# Mutating a minibinder against a Bacteroidota cupin protein

The target is a cupin domain-containing protein from Bacteroidota.

Target sequence: MVKRKAEYESFEKEQALGFLYQRILTKSIKNSTVDIVLLELEPDATRPMVTTEAFEYKYILAGNIKYIFDDQEIELSAGDSLLFDGRLSHTPRNIGKDKAIMLIIYFFEETRA

Starting binder sequence: SVEELEREMRERFRETLAAYGVAEEDAIFLLIRIIDSDGEHEQLVFVFVFKDENGNYVIPVFVYRRRRQ

Predicted structure:
Amino acid sequence: MVKRKAEYESFEKEQALGFLYQRILTKSIKNSTVDIVLLELEPDATRPMVTTEAFEYKYILAGNIKYIFDDQEIELSAGDSLLFDGRLSHTPRNIGKDKAIMLIIYFFEETRA
Amino acid sequence: SVEELEREMRERFRETLAAYGVAEEDAIFLLIRIIDSDGEHEQLVFVFVFKDENGNYVIPVFVYRRRRQ
Repeated sequence: MVKRKAEYESFEKEQALGFLYQRILTKSIKNSTVDIVLLELEPDATRPMVTTEAFEYKYILAGNIKYIFDDQEIELSAGDSLLFDGRLSHTPRNIGKDKAIMLIIYFFEETRA
Repeated sequence: SVEELEREMRERFRETLAAYGVAEEDAIFLLIRIIDSDGEHEQLVFVFVFKDENGNYVIPVFVYRRRRQ
């Protein structure tokens, strides 16, 4: 499946000022959903710690980002990537002086009854 | 095979970049393989990342789910 830029859906979350999300693709295959998002972070952007019911893959396209977890912090620069269990409490921080940009891939598993 | 699919996708990557006038060193080709917990299925996610002439990101994405061979 191919998605073009004109088909991207942009959104902002109420408690995430300076976080511009662009949904690139959402696709369900059997019991899994893949959600692909482009995230832009302004230098001063912050948000509360959150959890997501998905594994999350982050690929840094530009800038410098620190991922903050309860028990560790991980610094990433352009070209670096990170995969983690989103159920762990986390938040990203732009630690650079310019806008940071990262590709996010969520891997949701559907629980069936 | 995964190798055959990756070869096709890298050719498509080069063709796509050529259509936009973008050099390969200015673009990113990603292949992400996720093996399901059953060990029998995998998802292959191909992502091309580059900028158009206006500096806007262009991010074609291709997703395949298949039984591992």

All structures and mutation effects here are computed predictions, not measurements.

## The binder's first and fourth strands

Is the I34Y mutant predicted to be a stronger binder than the starting design, or a weaker one?

A much stronger one. Ile34, on the binder's first strand, touches only the target's Phe107. Tyrosine keeps that contact, reaches target Phe55 and hydrogen-bonds to target Glu109. Nearby, binder Ser37 gains hydrogen bonds to Glu109, although binder Asp36 now lies close to that like charge. Tyrosine probably suits this spot because it offers a ring to the phenylalanines and a hydroxyl to the carboxylate. This mutant becomes the running best.

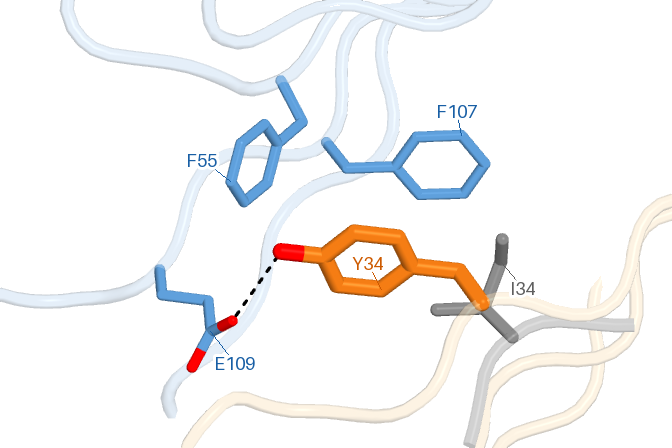
I34Y beside target Phe55, Phe107 and Glu109, with the old side chain in gray, the new one in orange and target residues in blue. Only one of the repeated predictions is pictured each time, with dashes for its possible hydrogen bonds; the text goes by what most predictions agree on, which may be fewer bonds.

What is the expected effect of R65Y on binding?

Probably no change. Arg65, on the binder's fourth strand, rests against target Ile29, and tyrosine lies against both Ile29 and Lys30. The added contact brings no clear benefit in this background, so Arg65 stays.

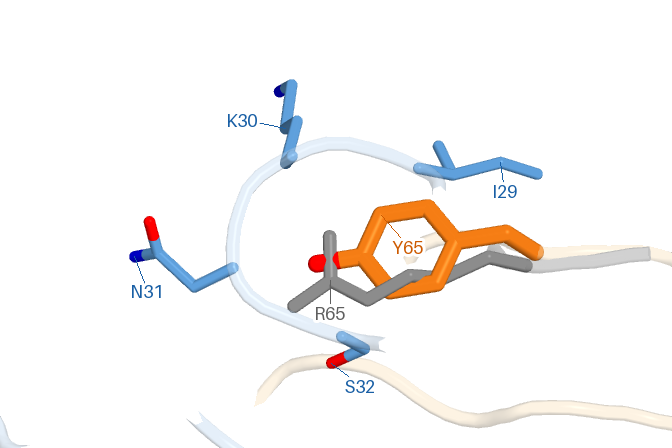
R65Y with target Ile29, Lys30, Asn31 and Ser32.

After F62L+V63S, how well is the binder predicted to bind?

Far less well than before. On the fourth strand, Phe62 has no consistent partner, while Val63 sits against target Val34. The mutant cannot be placed on the target reliably, so its contacts are unknown. A small polar serine may give up useful hydrophobic packing, but the two mutations cannot be judged separately. Neither is kept.

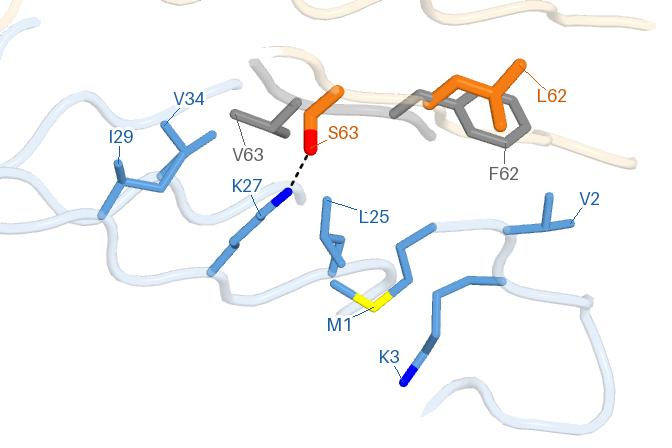
F62L+V63S with nearby target residues, including Val2, Leu25, Lys27, Ile29 and Val34.

Does Y34I+V49I enhance predicted binding?

No, it greatly diminishes it. Isoleucine at binder position 34 retains target Phe107 but loses Phe55 and the hydrogen bond to Glu109. On the second strand, Ile49 touches target Leu61 just as valine does. The binder also shifts, and its Val47 and Val63 lose contact with target Leu103 and Val34, respectively. Given the effect of I34Y alone, removing the tyrosine probably explains much of the drop, though V49I may contribute. The running best keeps Tyr34 and Val49.

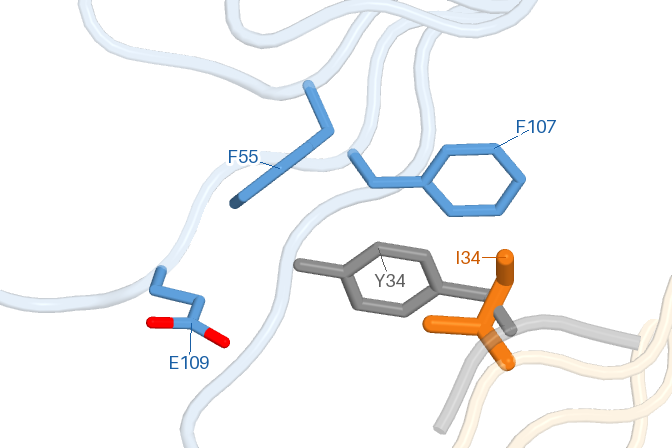
Y34I with target Phe55, Phe107 and Glu109.

Would F62Y+R65Q make a better or a worse binder in the predictions?

Neither; it stays comparable. Binder Tyr62 only grazes target Met1 and Val2. Gln65 keeps the arginine's contact with target Ile29 and adds a hydrogen bond to that residue's backbone. Such a bond may do little more than replace one with water, which could explain the lack of gain. Both mutations are dropped.

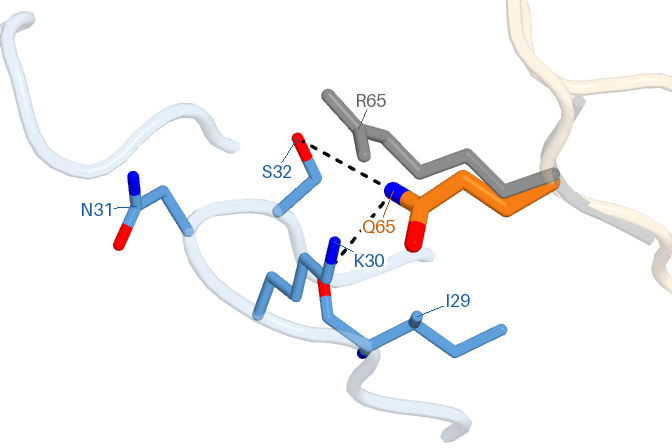
R65Q with target Ile29, Lys30, Asn31 and Ser32.

## The binder's loops and neighboring strands

Which better describes the P60M mutant as modelled: stronger than the running best, or weaker?

Weaker. Pro60, in the loop before the binder's fourth strand, has no lasting contact with the target, whereas methionine reaches target Val2. The contacts do not explain the loss. Proline restricts the backbone and may hold this loop in a useful shape, and it is retained.

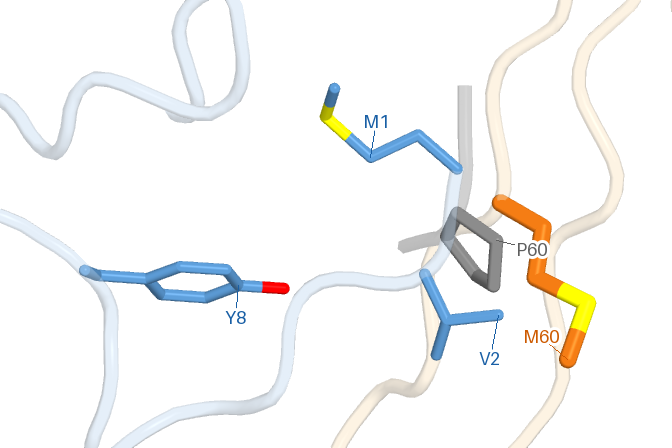
P60M with target Met1, Val2 and Tyr8.

What binding outcome is expected from I32V+D36L?

Probably improved binding. On the first strand, Val32 touches the same target residues as isoleucine: Tyr57, Ile105 and Phe107. In the following loop, Leu36 lies against target Glu109, where aspartate put one negative charge near another. Binder Tyr20 and Gln43 also gain hydrogen bonds to target Arg4 and Ser32, respectively. A better fit at 32 and relief of repulsion at 36 are both plausible, and this mutant alone cannot distinguish them. Both mutations join the running best.

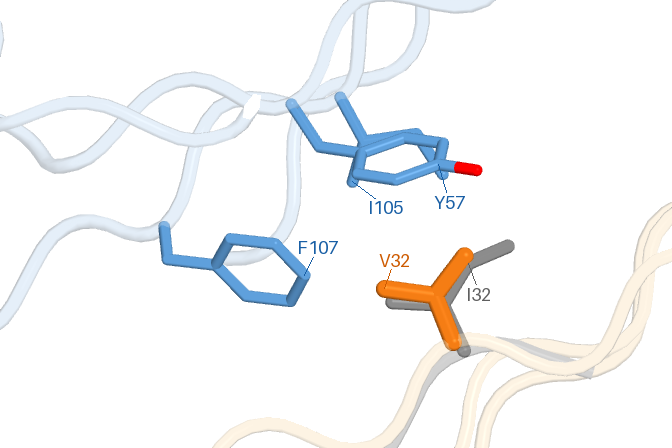
I32V with target Tyr57, Ile105 and Phe107.

With S37E in place, how well is the binder expected to bind?

Probably about as well as before. Binder Ser37 hydrogen-bonds to target Glu109 through both backbone and side chain. Glutamate keeps the backbone bond but trades the other for packing and a nearby like charge. The tolerance suggests that the serine hydroxyl is dispensable, but with nothing gained, Ser37 stays.

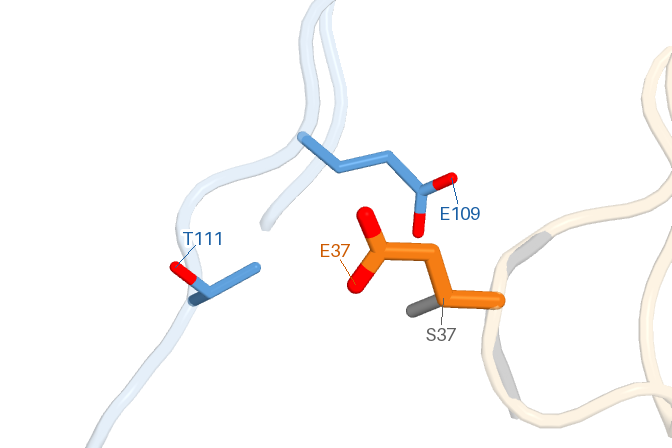
S37E with target Glu109 and Thr111.

Is modelled binding enhanced by V32L+V63Q?

No, it is sharply diminished. Binder Leu32 still meets target Tyr57, Ile105 and Phe107, and Gln63 adds target Ile29 to the valine's contacts with Lys27 and Val34. However, the binder moves, and its Tyr20, Gln43 and Val45 lose packing against target Arg4, Val34 and Ile105, respectively. Leucine's shape may fit poorly, or the polar glutamine may be costly among hydrophobic neighbors. Either could be responsible, and neither is carried forward.

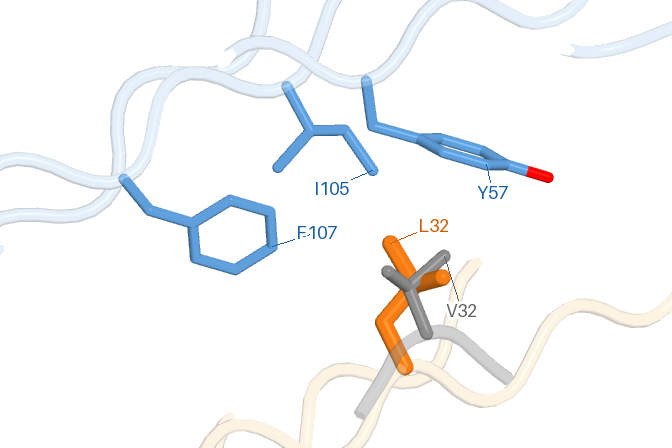
V32L with target Tyr57, Ile105 and Phe107.

Does I59L give a better or a worse predicted binder?

Neither; the two are comparable. Both side chains reach from this binder loop to target Ile24 and Leu38. These aliphatic partners seem indifferent to where the side chain branches. The running best keeps Ile59.

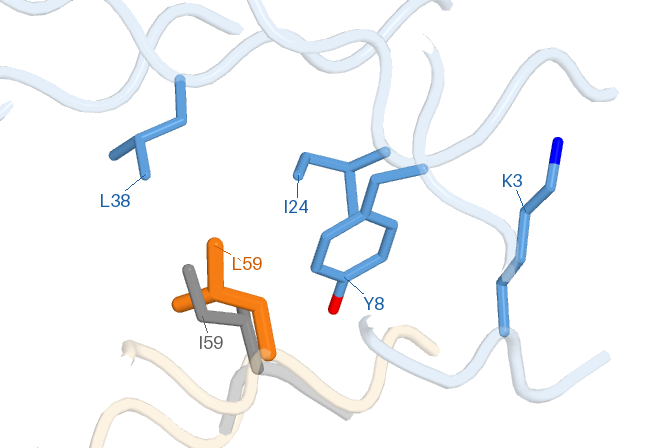
I59L with target Lys3, Tyr8, Ile24 and Leu38.

Is the L36D mutant computed to bind more strongly than the running best, or more weakly?

Neither; it is predicted to bind equivalently. Aspartate at binder position 36 touches target Glu109, as leucine does, and brings back the like charge at no evident cost. Because this undoes half of I32V+D36L, it points to Val32 as the likelier source of that gain. Leu36 remains.

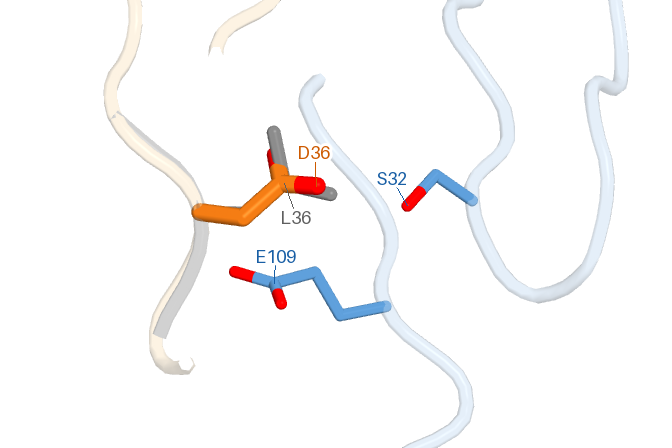
L36D with target Ser32 and Glu109.

## The target surfaces around Ile29 and Phe107

What is the expected outcome of R65Y, now that the binder carries Val32 and Leu36?

Probably improved binding. In this background, binder Arg65 touches target Ile29 and Lys30 and hydrogen-bonds to Ser32, but its positive charge sits near that of Lys30. Tyrosine gives up the hydrogen bond and keeps the packing without the charge, while binder Tyr34 gains packing against target Glu109. The like-charge pairing was absent from the running best when R65Y was first tried, which may explain why the same mutation helps only now. Tyr65 joins the running best.

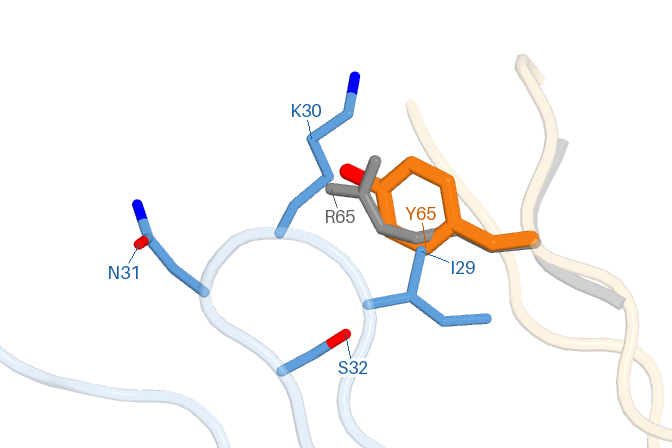
R65Y in the binder carrying Val32 and Leu36, with target Ile29, Lys30, Asn31 and Ser32.

After V32F+Y65V, how well does the modelled binder bind?

Probably less well than before. Binder Phe32 keeps target Tyr57, Ile105 and Phe107 as partners, and Val65 keeps target Ile29 and Lys30. The losses lie elsewhere: binder Tyr34, Val45 and Val47 stop packing against target Glu109, Phe107 and Leu103, respectively. A bulky ring at 32 may prop the surfaces apart, though the smaller residue at 65 could also matter. Neither mutation is kept.

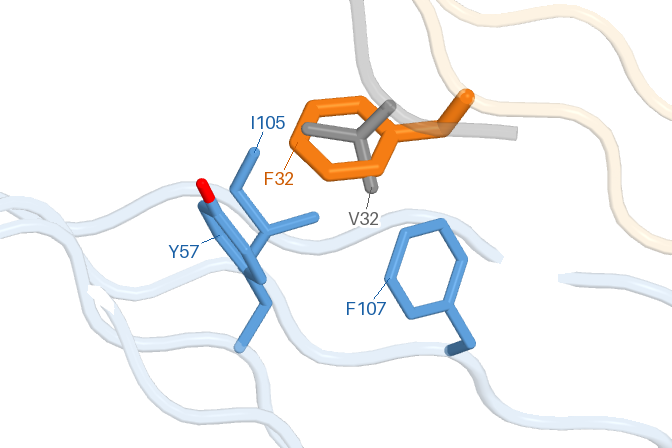
V32F with target Tyr57, Ile105 and Phe107.

Is binding predicted to be enhanced by S37Y?

No, it is essentially unaltered. Binder Tyr37 loses the serine's side-chain hydrogen bond, keeps the backbone bond to target Glu109, and lies against Glu109 and Thr111. Serine, glutamate and tyrosine all preserve that backbone bond, which may be why the side chain matters so little. Ser37 stays.

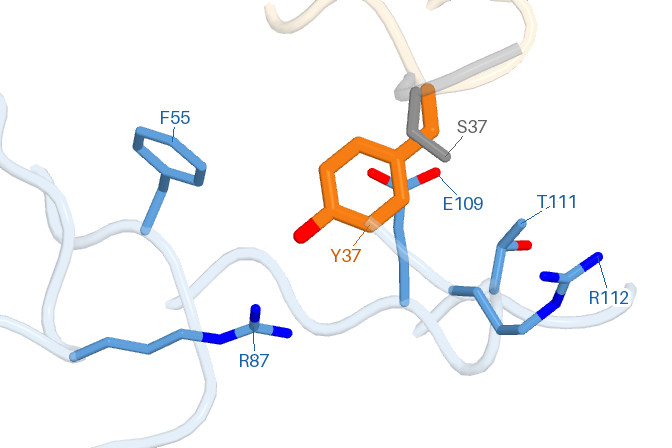
S37Y with target Phe55, Arg87, Glu109, Thr111 and Arg112.

Would A18S+Q43I+N54D+V63I be expected to make a better or a worse binder?

A better one. Binder positions 18, in the helix, and 54, in a loop, make no persistent target contact before or after. On the second strand, Ile43 loses the glutamine's hydrogen bond to target Ser32 but still touches Val34. Val63 touches only target Val34 in the running best, whereas Ile63 also reaches Leu25, Lys27 and Ile29. Fuller coverage of this largely hydrophobic patch is a reasonable explanation, but no single mutation can be credited. All four are carried forward.

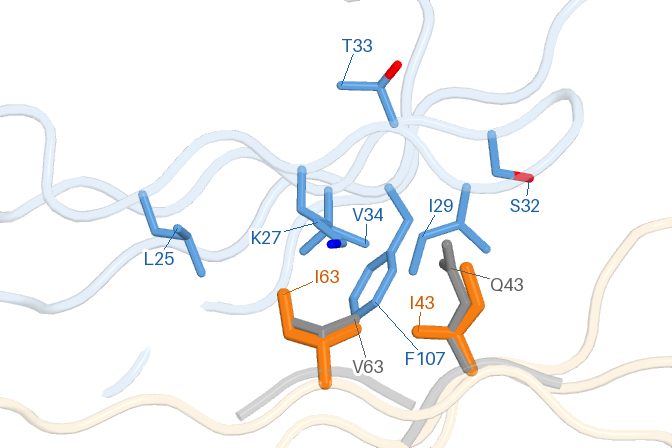
Q43I+V63I with nearby target residues, including Leu25, Lys27, Ile29, Ser32 and Val34.

Which better describes the L36N+Y65T mutant in the predictions: a stronger binder than the running best, or a weaker one?

A weaker one. Where binder Leu36 rests against target Glu109, asparagine only brushes Glu109 and Ser32. Thr65 keeps target Ile29 but loses Lys30, and binder Val45 and Ile63 lose target Ile105 and Lys27, respectively. Since position 36 tolerates aspartate, loss of the tyrosine is the likelier cause, although it is not tested alone. The running best is unchanged.

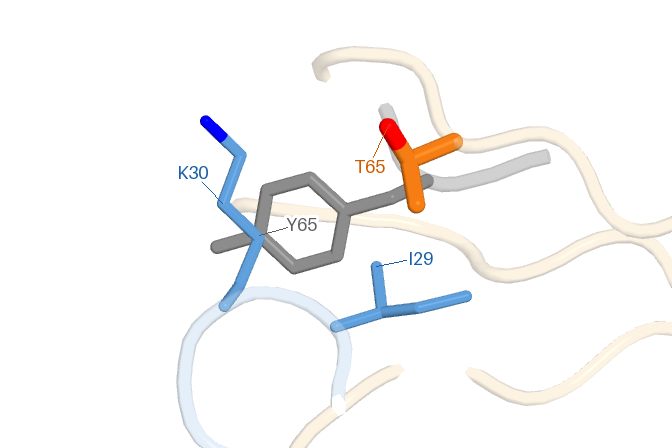
Y65T with target Ile29 and Lys30.

## The interface as a whole

The best design overall carries A18S+I32V+I34Y+D36L+Q43I+N54D+V63I+R65Y. It is predicted to bind far better than the starting design, and its interface is modelled with confidence.

Final binder sequence: SVEELEREMRERFRETLSAYGVAEEDAIFLLVRYILSDGEHEILVFVFVFKDEDGNYVIPVFIYYRRRQ

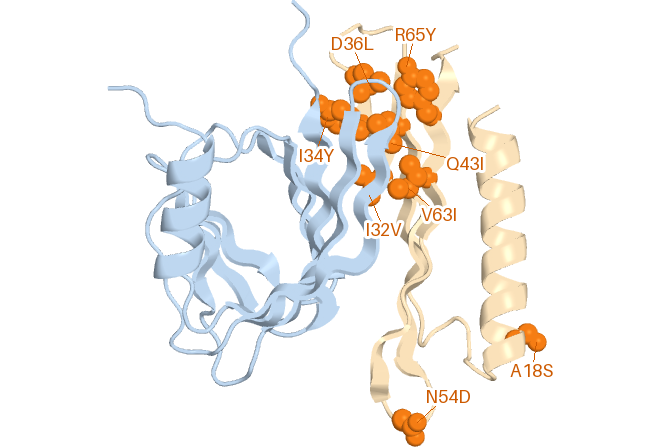
The final complex, with the target in pale blue, the binder in pale orange and side chains that differ from the start as orange spheres.

The predictions favor a binder that lays a mostly hydrophobic face across the target's strands. Binder Ile28 and Leu30 cover target Tyr59, while binder Val45, Val47 and Val49 cover target Ile105, Phe107, Leu103 and Leu61. Binder Tyr57 meets target Leu61 and Ile101, and binder Ile59 and Val61 meet target Ile24, Leu38, Leu25 and Ile36. Most of these binder positions are never varied, so their preferences remain open.

The clearest preference is for tyrosine at binder position 34, where it combines aromatic packing with a hydrogen bond to target Glu109. The predictions also favor a compact valine at 32, proline at 60 and, in the later background, an uncharged tyrosine at 65 beside target Lys30. Isoleucines at 43 and 63 are favored as part of a group. Positions 36 and 37 tolerate quite different side chains, and 59 accepts leucine as well as isoleucine.

The predictions argue against removing the binder's Tyr34 or replacing its Pro60 with methionine. On the evidence of paired mutations only, they also disfavor leucine or phenylalanine at 32, polar residues at 63, and valine or threonine at 65. An extra contact is not enough by itself, since several mutants gain one with no improvement in predicted binding.